The target is a DUF6876 domain-containing protein from Cyanophyceae.

Target sequence: MKTPQEIASELNQFYGSATLYKHWLGLKYTEGIQYLAQEANCYWLLDAIASHQTKNLLLNPKLREFQIWHLRVQENSGILICEWDTNQEVLRQEIKYTDFPLSHIKLYLVEKVLMLPNEY

Starting nanobody sequence: QVQLVESGGGMVQPGGSLRLSCAASGFTVSKHPVSWVRRAPGKGPEWVSTIFASGNFKDYADSVKGRFTISRDNAKNTLYLQMNSLKPEDTALYYCAKVELREDGMKKYWGQGTQVTVSS

Predicted complex (target, then binder):
Amino acid sequence: MKTPQEIASELNQFYGSATLYKHWLGLKYTEGIQYLAQEANCYWLLDAIASHQTKNLLLNPKLREFQIWHLRVQENSGILICEWDTNQEVLRQEIKYTDFPLSHIKLYLVEKVLMLPNEY
Amino acid sequence: QVQLVESGGGMVQPGGSLRLSCAASGFTVSKHPVSWVRRAPGKGPEWVSTIFASGNFKDYADSVKGRFTISRDNAKNTLYLQMNSLKPEDTALYYCAKVELREDGMKKYWGQGTQVTVSS
Repeated sequence: MKTPQEIASELNQFYGSATLYKHWLGLKYTEGIQYLAQEANCYWLLDAIASHQTKNLLLNPKLREFQIWHLRVQENSGILICEWDTNQEVLRQEIKYTDFPLSHIKLYLVEKVLMLPNEY
Repeated sequence: QVQLVESGGGMVQPGGSLRLSCAASGFTVSKHPVSWVRRAPGKGPEWVSTIFASGNFKDYADSVKGRFTISRDNAKNTLYLQMNSLKPEDTALYYCAKVELREDGMKKYWGQGTQVTVSS
């Protein structure tokens, strides 16, 4: 079983994606996100992000082009936050329980493709 | 069609500063996210920083946060990386990169890179 440090280190090795995977709610995601979802057992995170892609959220044209997603975890609970720019939070979702192994992860959603920042 | 040309590299002592430039053609830097990526000897690519279309959102790898600043000059269609407090581990070939999202994957465009060497 990989440690949080091993997972974090391996996430830094993704620098693009030759293949895009499809989420059932219409998002695509990269090889780095596929790795994250498998190794951190966090397909629920992809589900959560996809479920927020609603007509109301996407009235903002900046959010149609680019979203920043943060998951912050403390004591087995977390906060999922979407920003359209630095410190410009547009929504948050409390996660009452999670065993996500990292205290923080940042993801980009670019034109409906979910990816790690280093894959961009 | 898309071209990226990096410049401004060189040799500096630890603690020194350099400013890298990336001249872009075939696309407009103010309308697309553009990144800096580096490759240290014997290692794979490492993401450094991204500036997004608005110009207000800038993101950095933890290893350079607080020391490096990404910026752009829209009139010159040019991206910059100001590197301060340089360390030997910053020694690398630095590229700017642009991602094109395609239906089945991602295509990255890079220049030839500019060498930064930090040593006594």

All structures and outcomes here are computed predictions, plausible but not confirmed by measurement.

The first variant changes the binder's P to R at position 33 (CDR1) and V to Y at position 99 (CDR3). Both original residues rest against target Y120. Predicted affinity is far lower, so the starting design remains the parent. No reliable binding mode emerges, perhaps because two much larger side chains cannot fit around the same tyrosine.

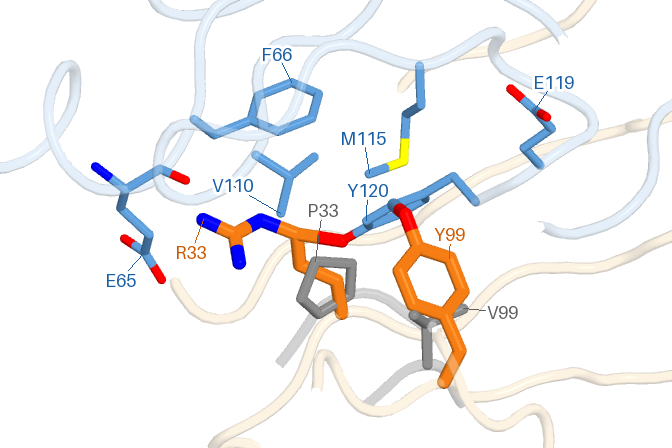
P to R at position 33 and V to Y at 99 near target F66 and Y120, with old side chains gray, new ones orange and target residues blue. These views use one predicted model apiece and draw its polar contacts as dashes; only those that persist from model to model count as bonds in the text.

Next come P to L at position 33 and F to P at position 52 (CDR2). The proline touches target Y120, and the phenylalanine touches target F66 and Y108. This variant comes out far ahead in the prediction and becomes the parent. L33 spans target F66 and Y120, with a backbone hydrogen bond to the latter. P52 keeps F66, while binder W47 and T50 take over the packing against Y108. Leucine plausibly fills the space between the aromatic rings better, though either mutation could drive the gain.

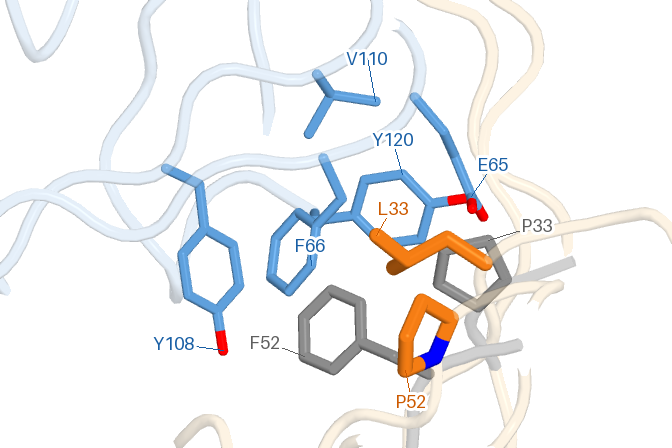
P to L at position 33 and F to P at 52, with target F66, Y108 and Y120.

The following variant has V to I at position 34, P to N at 52 and F to R at 57 (CDR2). V34 grazes target Y120, P52 meets target F66, and F57 lies against target F66, I68, D85 and T86. The set is predicted to be helpful and is carried forward. I34 and N52 make only faint contact, but R57 keeps most of the old packing and adds a salt bridge to target E83. Arginine's long stem and charged tip may suit this partly hydrophobic, partly acidic patch.

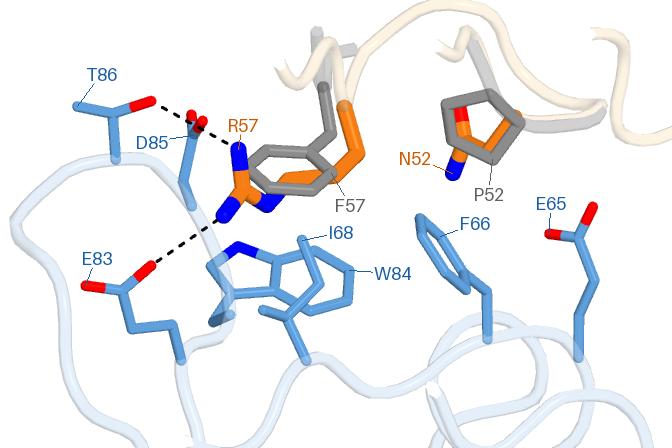
F to R at position 57 and P to N at 52, with target F66, E83 and D85.

N to L at position 52 is paired with G to K at position 105 (CDR3). N52 brushes target E65 and F66, while G105 skims target S17, A18 and L20. The modelled interaction gets much weaker. L52 does settle against F66, but binder A53 loses its backbone hydrogen bond to target E65, and binder W47 and T50 lose packing. K105 only grazes L20. Leucine may gain its contact by displacing its neighbours.

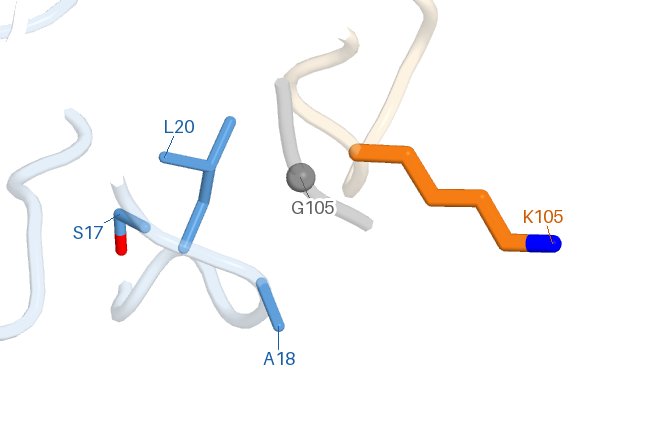
G to K at position 105, beside target S17, A18 and L20.

Another variant combines L to F at position 33, S to I at 35, N to D at 52 and V to S at 99. L33 and V99 hold target Y120, S35 sits at its edge, and N52 lies near target E65. The combination is computed to be strongly unfavorable. F33, I35 and S99 all touch Y120, but the backbone hydrogen bond from position 99 disappears and D52 has no stable partner. Repulsion from E65 and a poorer fit around Y120 are both possible.

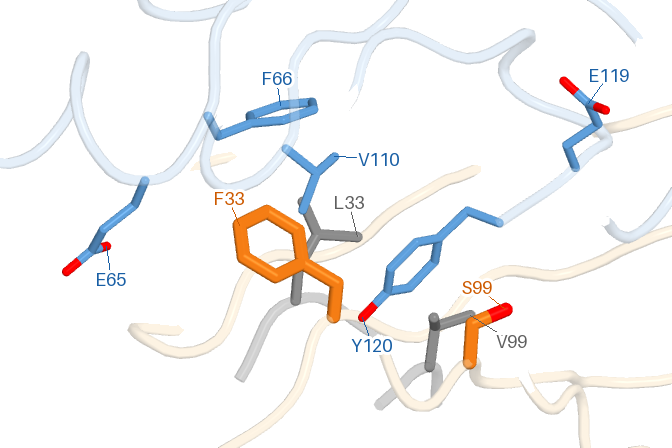
L to F at position 33 and V to S at 99, with target F66 and Y120.

L to W at position 33 comes with A to N at position 53 (CDR2). The leucine bridges target F66 and Y120, and the alanine's backbone bonds to target E65. Predicted affinity drops sharply. W33 still reaches both rings but loses the backbone bond to Y120, N53 disengages, and binder T50 loses target F66 and Y108. The bulky indole may push the surfaces out of register.

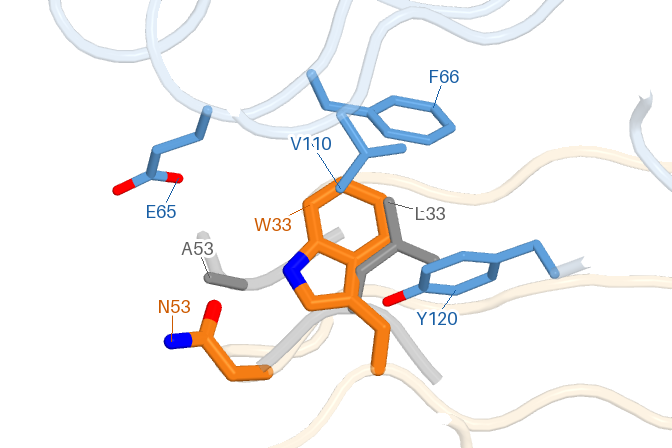
L to W at position 33 and A to N at 53, with target E65, F66 and Y120.

The next mutations are S to N at position 54, R to N at 57, V to P at 99 and G to L at 105. S54 and G105 have only glancing contacts, whereas R57 pairs with target E83 and V99 packs and hydrogen-bonds against target Y120. The variant falls far behind in the prediction, with no dependable placement on the target. Asparagine lacks arginine's reach and charge, and proline constrains the backbone, but the cause cannot be singled out.

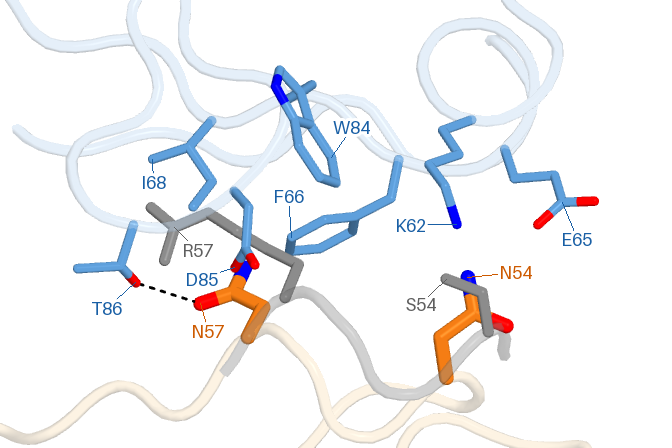
R to N at position 57 and S to N at 54, with target K62, F66 and D85.

Then come N to D at position 56 (CDR2) and E to G at position 103 (CDR3). N56 leans on target K62, and E103 bonds to target K28 through its backbone. Predicted affinity is higher, making this the parent. D56 adds a salt bridge to K62, and G103 keeps the K28 bond, which needs no side chain. The new charge pair is the likeliest explanation, although the glycine may contribute.

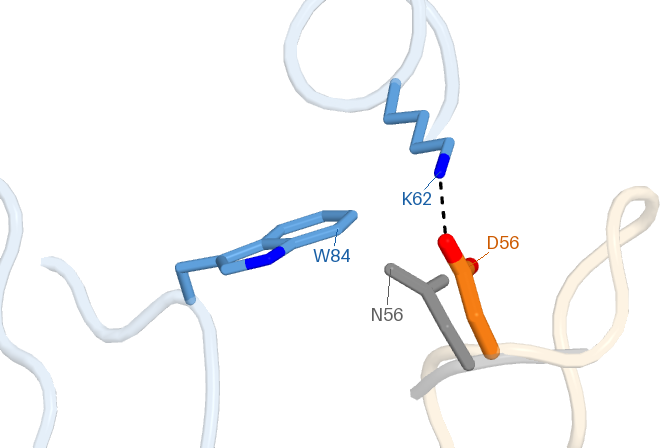
N to D at position 56, with target K62 and W84.

That parent receives L to K at position 33, A to K at 53 and K to R at 108 (CDR3). L33 touches target F66 and Y120, A53 bonds to target E65, and K108 bonds to the target backbone at Y15, N118 and Y120. These mutations are predicted to be very harmful, and no convincing complex forms. Burying a lysine between aromatic rings is probably costly, and arginine's flat tip may not fit where the compact amine of K108 sits.

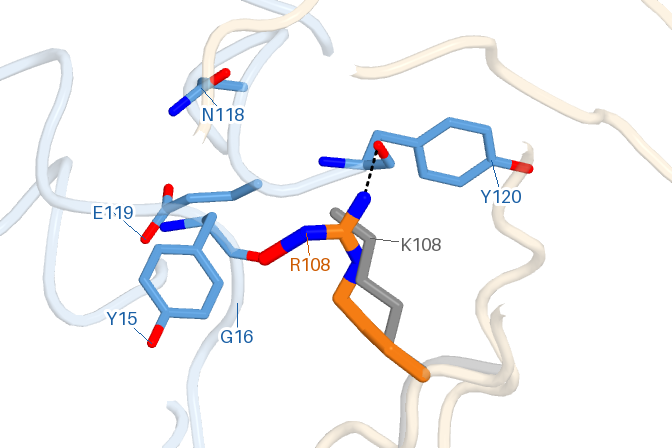
K to R at position 108, with target Y15, N118 and Y120.

A further variant carries D to N at position 56, R to F at 57 and M to R at 106 (CDR3). D56 and R57 form salt bridges with target K62 and E83, and M106 nestles against target G16, S17 and M115. The modelled interaction weakens greatly. Both salt bridges vanish, though F57 still packs, and R106 trades M115 for a bond to the target backbone at E119. Lost charge pairing and lost hydrophobic contact could both matter.

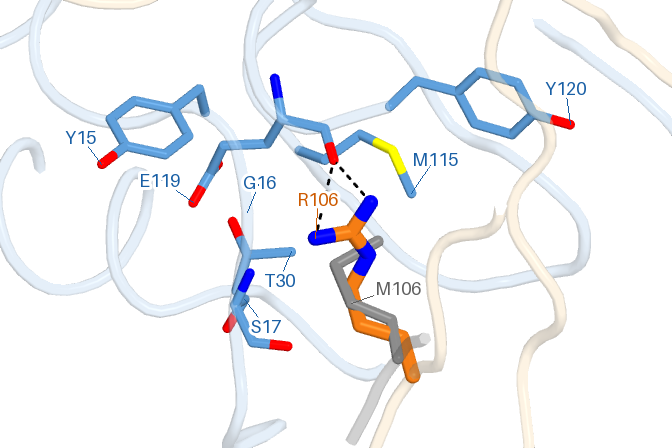
M to R at position 106, with target S17, M115 and E119.

Within CDR1, L to W at position 33 is combined with S to Y at position 35. L33 lies against target F66 and Y120, and S35 just reaches Y120. The pair is computed to be highly unfavorable and yields no trustworthy docking arrangement. Two large rings likely overfill the space that receives Y120.

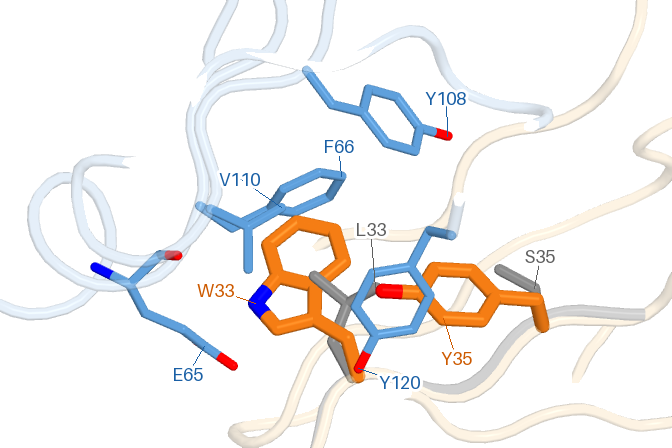
L to W at position 33 and S to Y at 35, overlaid on the parent's pose near target F66 and Y120.

The next set is H to Y at position 32, A to R at 53, L to I at 101 and G to R at 105. H32 has no lasting contact, A53 bonds to target E65, L101 touches target V110 and V113, and G105 skims the target loop from S17 to L20. It comes out ahead in the prediction and becomes the parent. R53 keeps the backbone bond and adds salt bridges to target E65 and E111, a plausible source of the gain. Y32 and R105 make little contact, and I101 retains only V113. Nearby, binder L33 gains target E65 and V110, and binder S35 bonds to the backbone of target Y120.

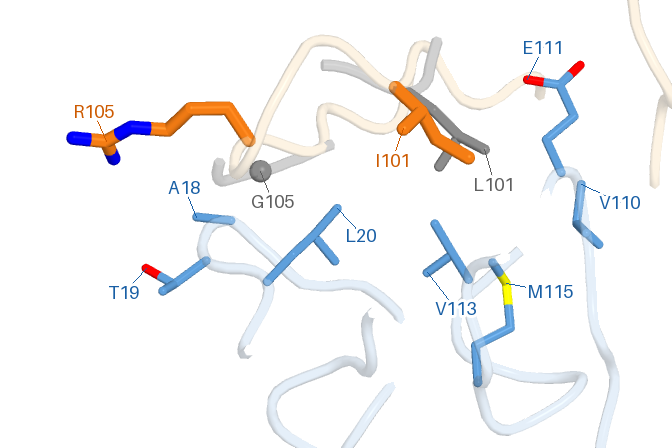
L to I at position 101 and G to R at 105, with target L20, V110 and V113.

In CDR2, T to W at position 50 accompanies D to E at position 56. T50 touches target F66 and hydrogen-bonds to target Y108, while D56 pairs with target K62. Predicted affinity is much lower. Both new residues keep those interactions, and W50 even reaches target Y120, so their own contacts do not explain the result. Losses at binder L33, S35 and S54 suggest that the extra bulk disturbs the neighbours.

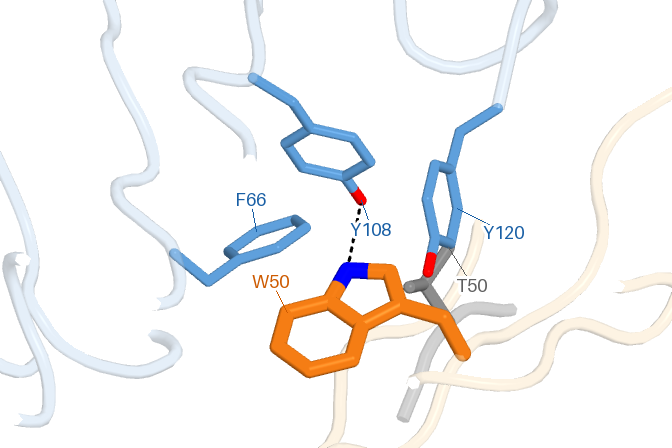
T to W at position 50, with target F66, Y108 and Y120.

Another pairing is L to P at position 33 and V to P at position 99. L33 now contacts target E65, F66, V110 and Y120, and V99 also meets Y120. The variant lands far behind in the prediction. Both prolines still touch Y120, but position 33 loses its other partners and binder S35 loses its hydrogen bond. Proline seems too short to cover the patch that leucine spans.

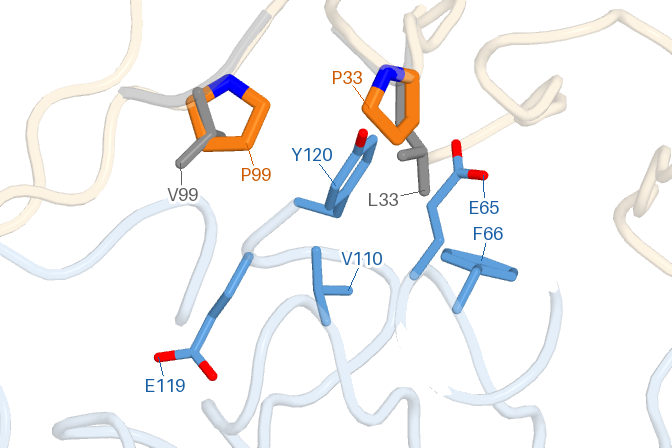
L to P at position 33 and V to P at 99, with target F66, V110 and Y120.

L to F at position 33 is then tried with G to E at position 103. L33 covers that same patch, and the G103 backbone bonds to target K28. Together they are predicted to be very harmful. E103 keeps its bond, but F33 misses target V110, and binder S35, T50 and R53 each lose an interaction. A rigid ring probably fits less well than branched leucine, though the glutamate may share the blame.

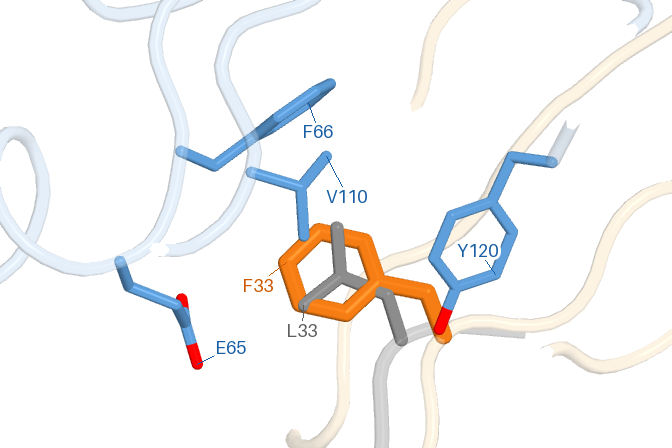
L to F at position 33, with target E65, F66, V110 and Y120.

Next are K to R at position 58 (CDR2) and K to I at position 108. The K58 backbone bonds to target T86, and K108 bonds to the target backbone at Y15, N118 and Y120. The modelled interaction becomes far weaker. Neither replacement keeps those bonds, and both only brush the target. Isoleucine's side chain cannot donate hydrogen bonds, so it likely leaves the target's backbone oxygens without a partner.

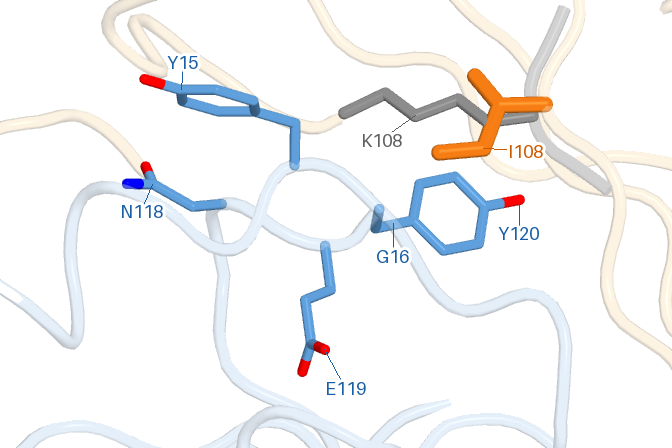
K to I at position 108, with target Y15, N118 and Y120.

L to P at position 33 and V to P at 99 are now joined by N to F at 52. L33 and V99 flank target Y120, and in this parent N52 hydrogen-bonds to target E65. The result is computed to be strongly unfavorable. The prolines retain Y120, but P33 lacks target E65 and V110, and F52 sits loosely near target D85, T86 and Y108. The ring apparently offers little in return for the lost polar contact.

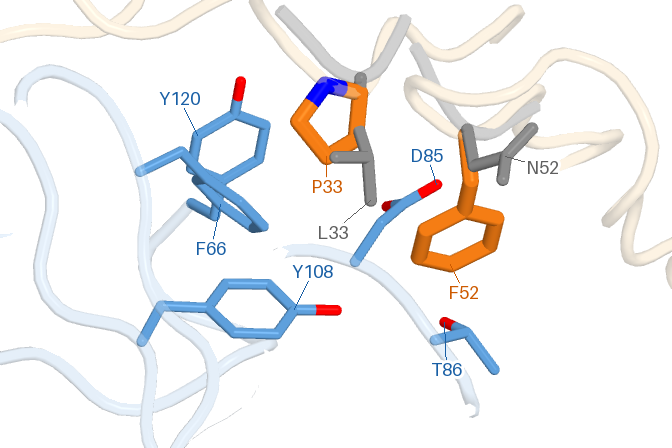
L to P at position 33 and N to F at 52, with the parent overlaid on the variant's pose near target F66, Y108 and Y120.

I to V at position 34, N to F at 52 and R to F at 57 restore starting residues. I34 grazes target Y120, N52 bonds to target E65, and R57 bonds to the target backbone at K62, F66, E83 and W84. Predicted affinity falls steeply, and the binder finds no well-defined position. Phenylalanine side chains cannot supply those hydrogen bonds, which may leave CDR2 unanchored.

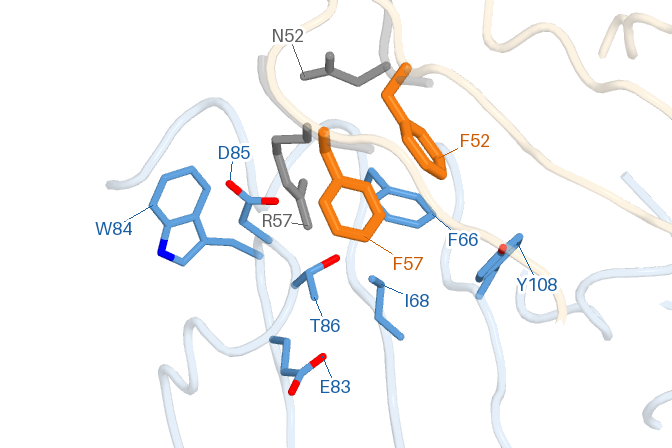
R to F at position 57 and N to F at 52, with target F66, E83 and W84.

The best design overall is the parent that gained Y32, R53, I101 and R105, on top of L33, I34, N52, D56, R57 and G103. Its predicted affinity is far higher than the starting design's, and its interface is modelled with confidence.

Final sequence: QVQLVESGGGMVQPGGSLRLSCAASGFTVSKYLISWVRRAPGKGPEWVSTINRSGDRKDYADSVKGRFTISRDNAKNTLYLQMNSLKPEDTALYYCAKVEIRGDRMKKYWGQGTQVTVSS

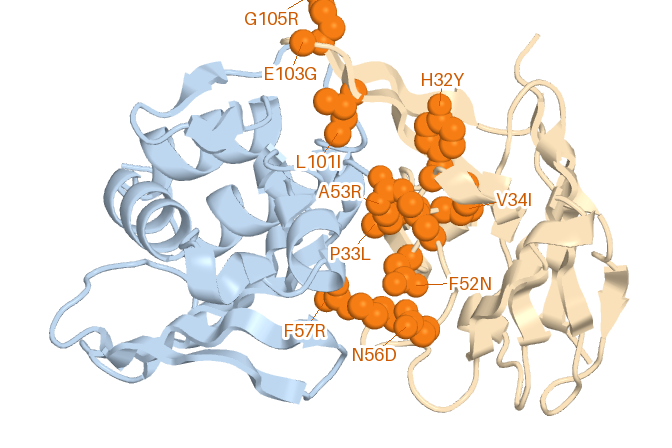
The final complex, with the target pale blue, the binder pale orange and side chains that differ from the start as orange spheres.

The predictions favor a snug hydrophobic centre around target F66, Y108 and the C-terminal Y120. On the binder, that means leucine at 33, modest side chains such as S35, T50 and V99, and framework W47 alongside. Around that centre, they favor a polar CDR2 matched to the target: N52 for E65, R53 for E65 and E111, D56 for K62, and R57 for the backbone around E83. In CDR3, they favor M106 against target M115 and K108 as a donor to the target backbone, while binder D104 pairs with target K22 and K28.

The predictions disfavor aromatic, charged or proline residues at binder position 33, bulk at 35 or 50, hydrophobic replacements for N52, and giving up R57, V99 or K108. Because every variant changes several residues, these preferences are inferred from combinations, with position 33 the most widely sampled.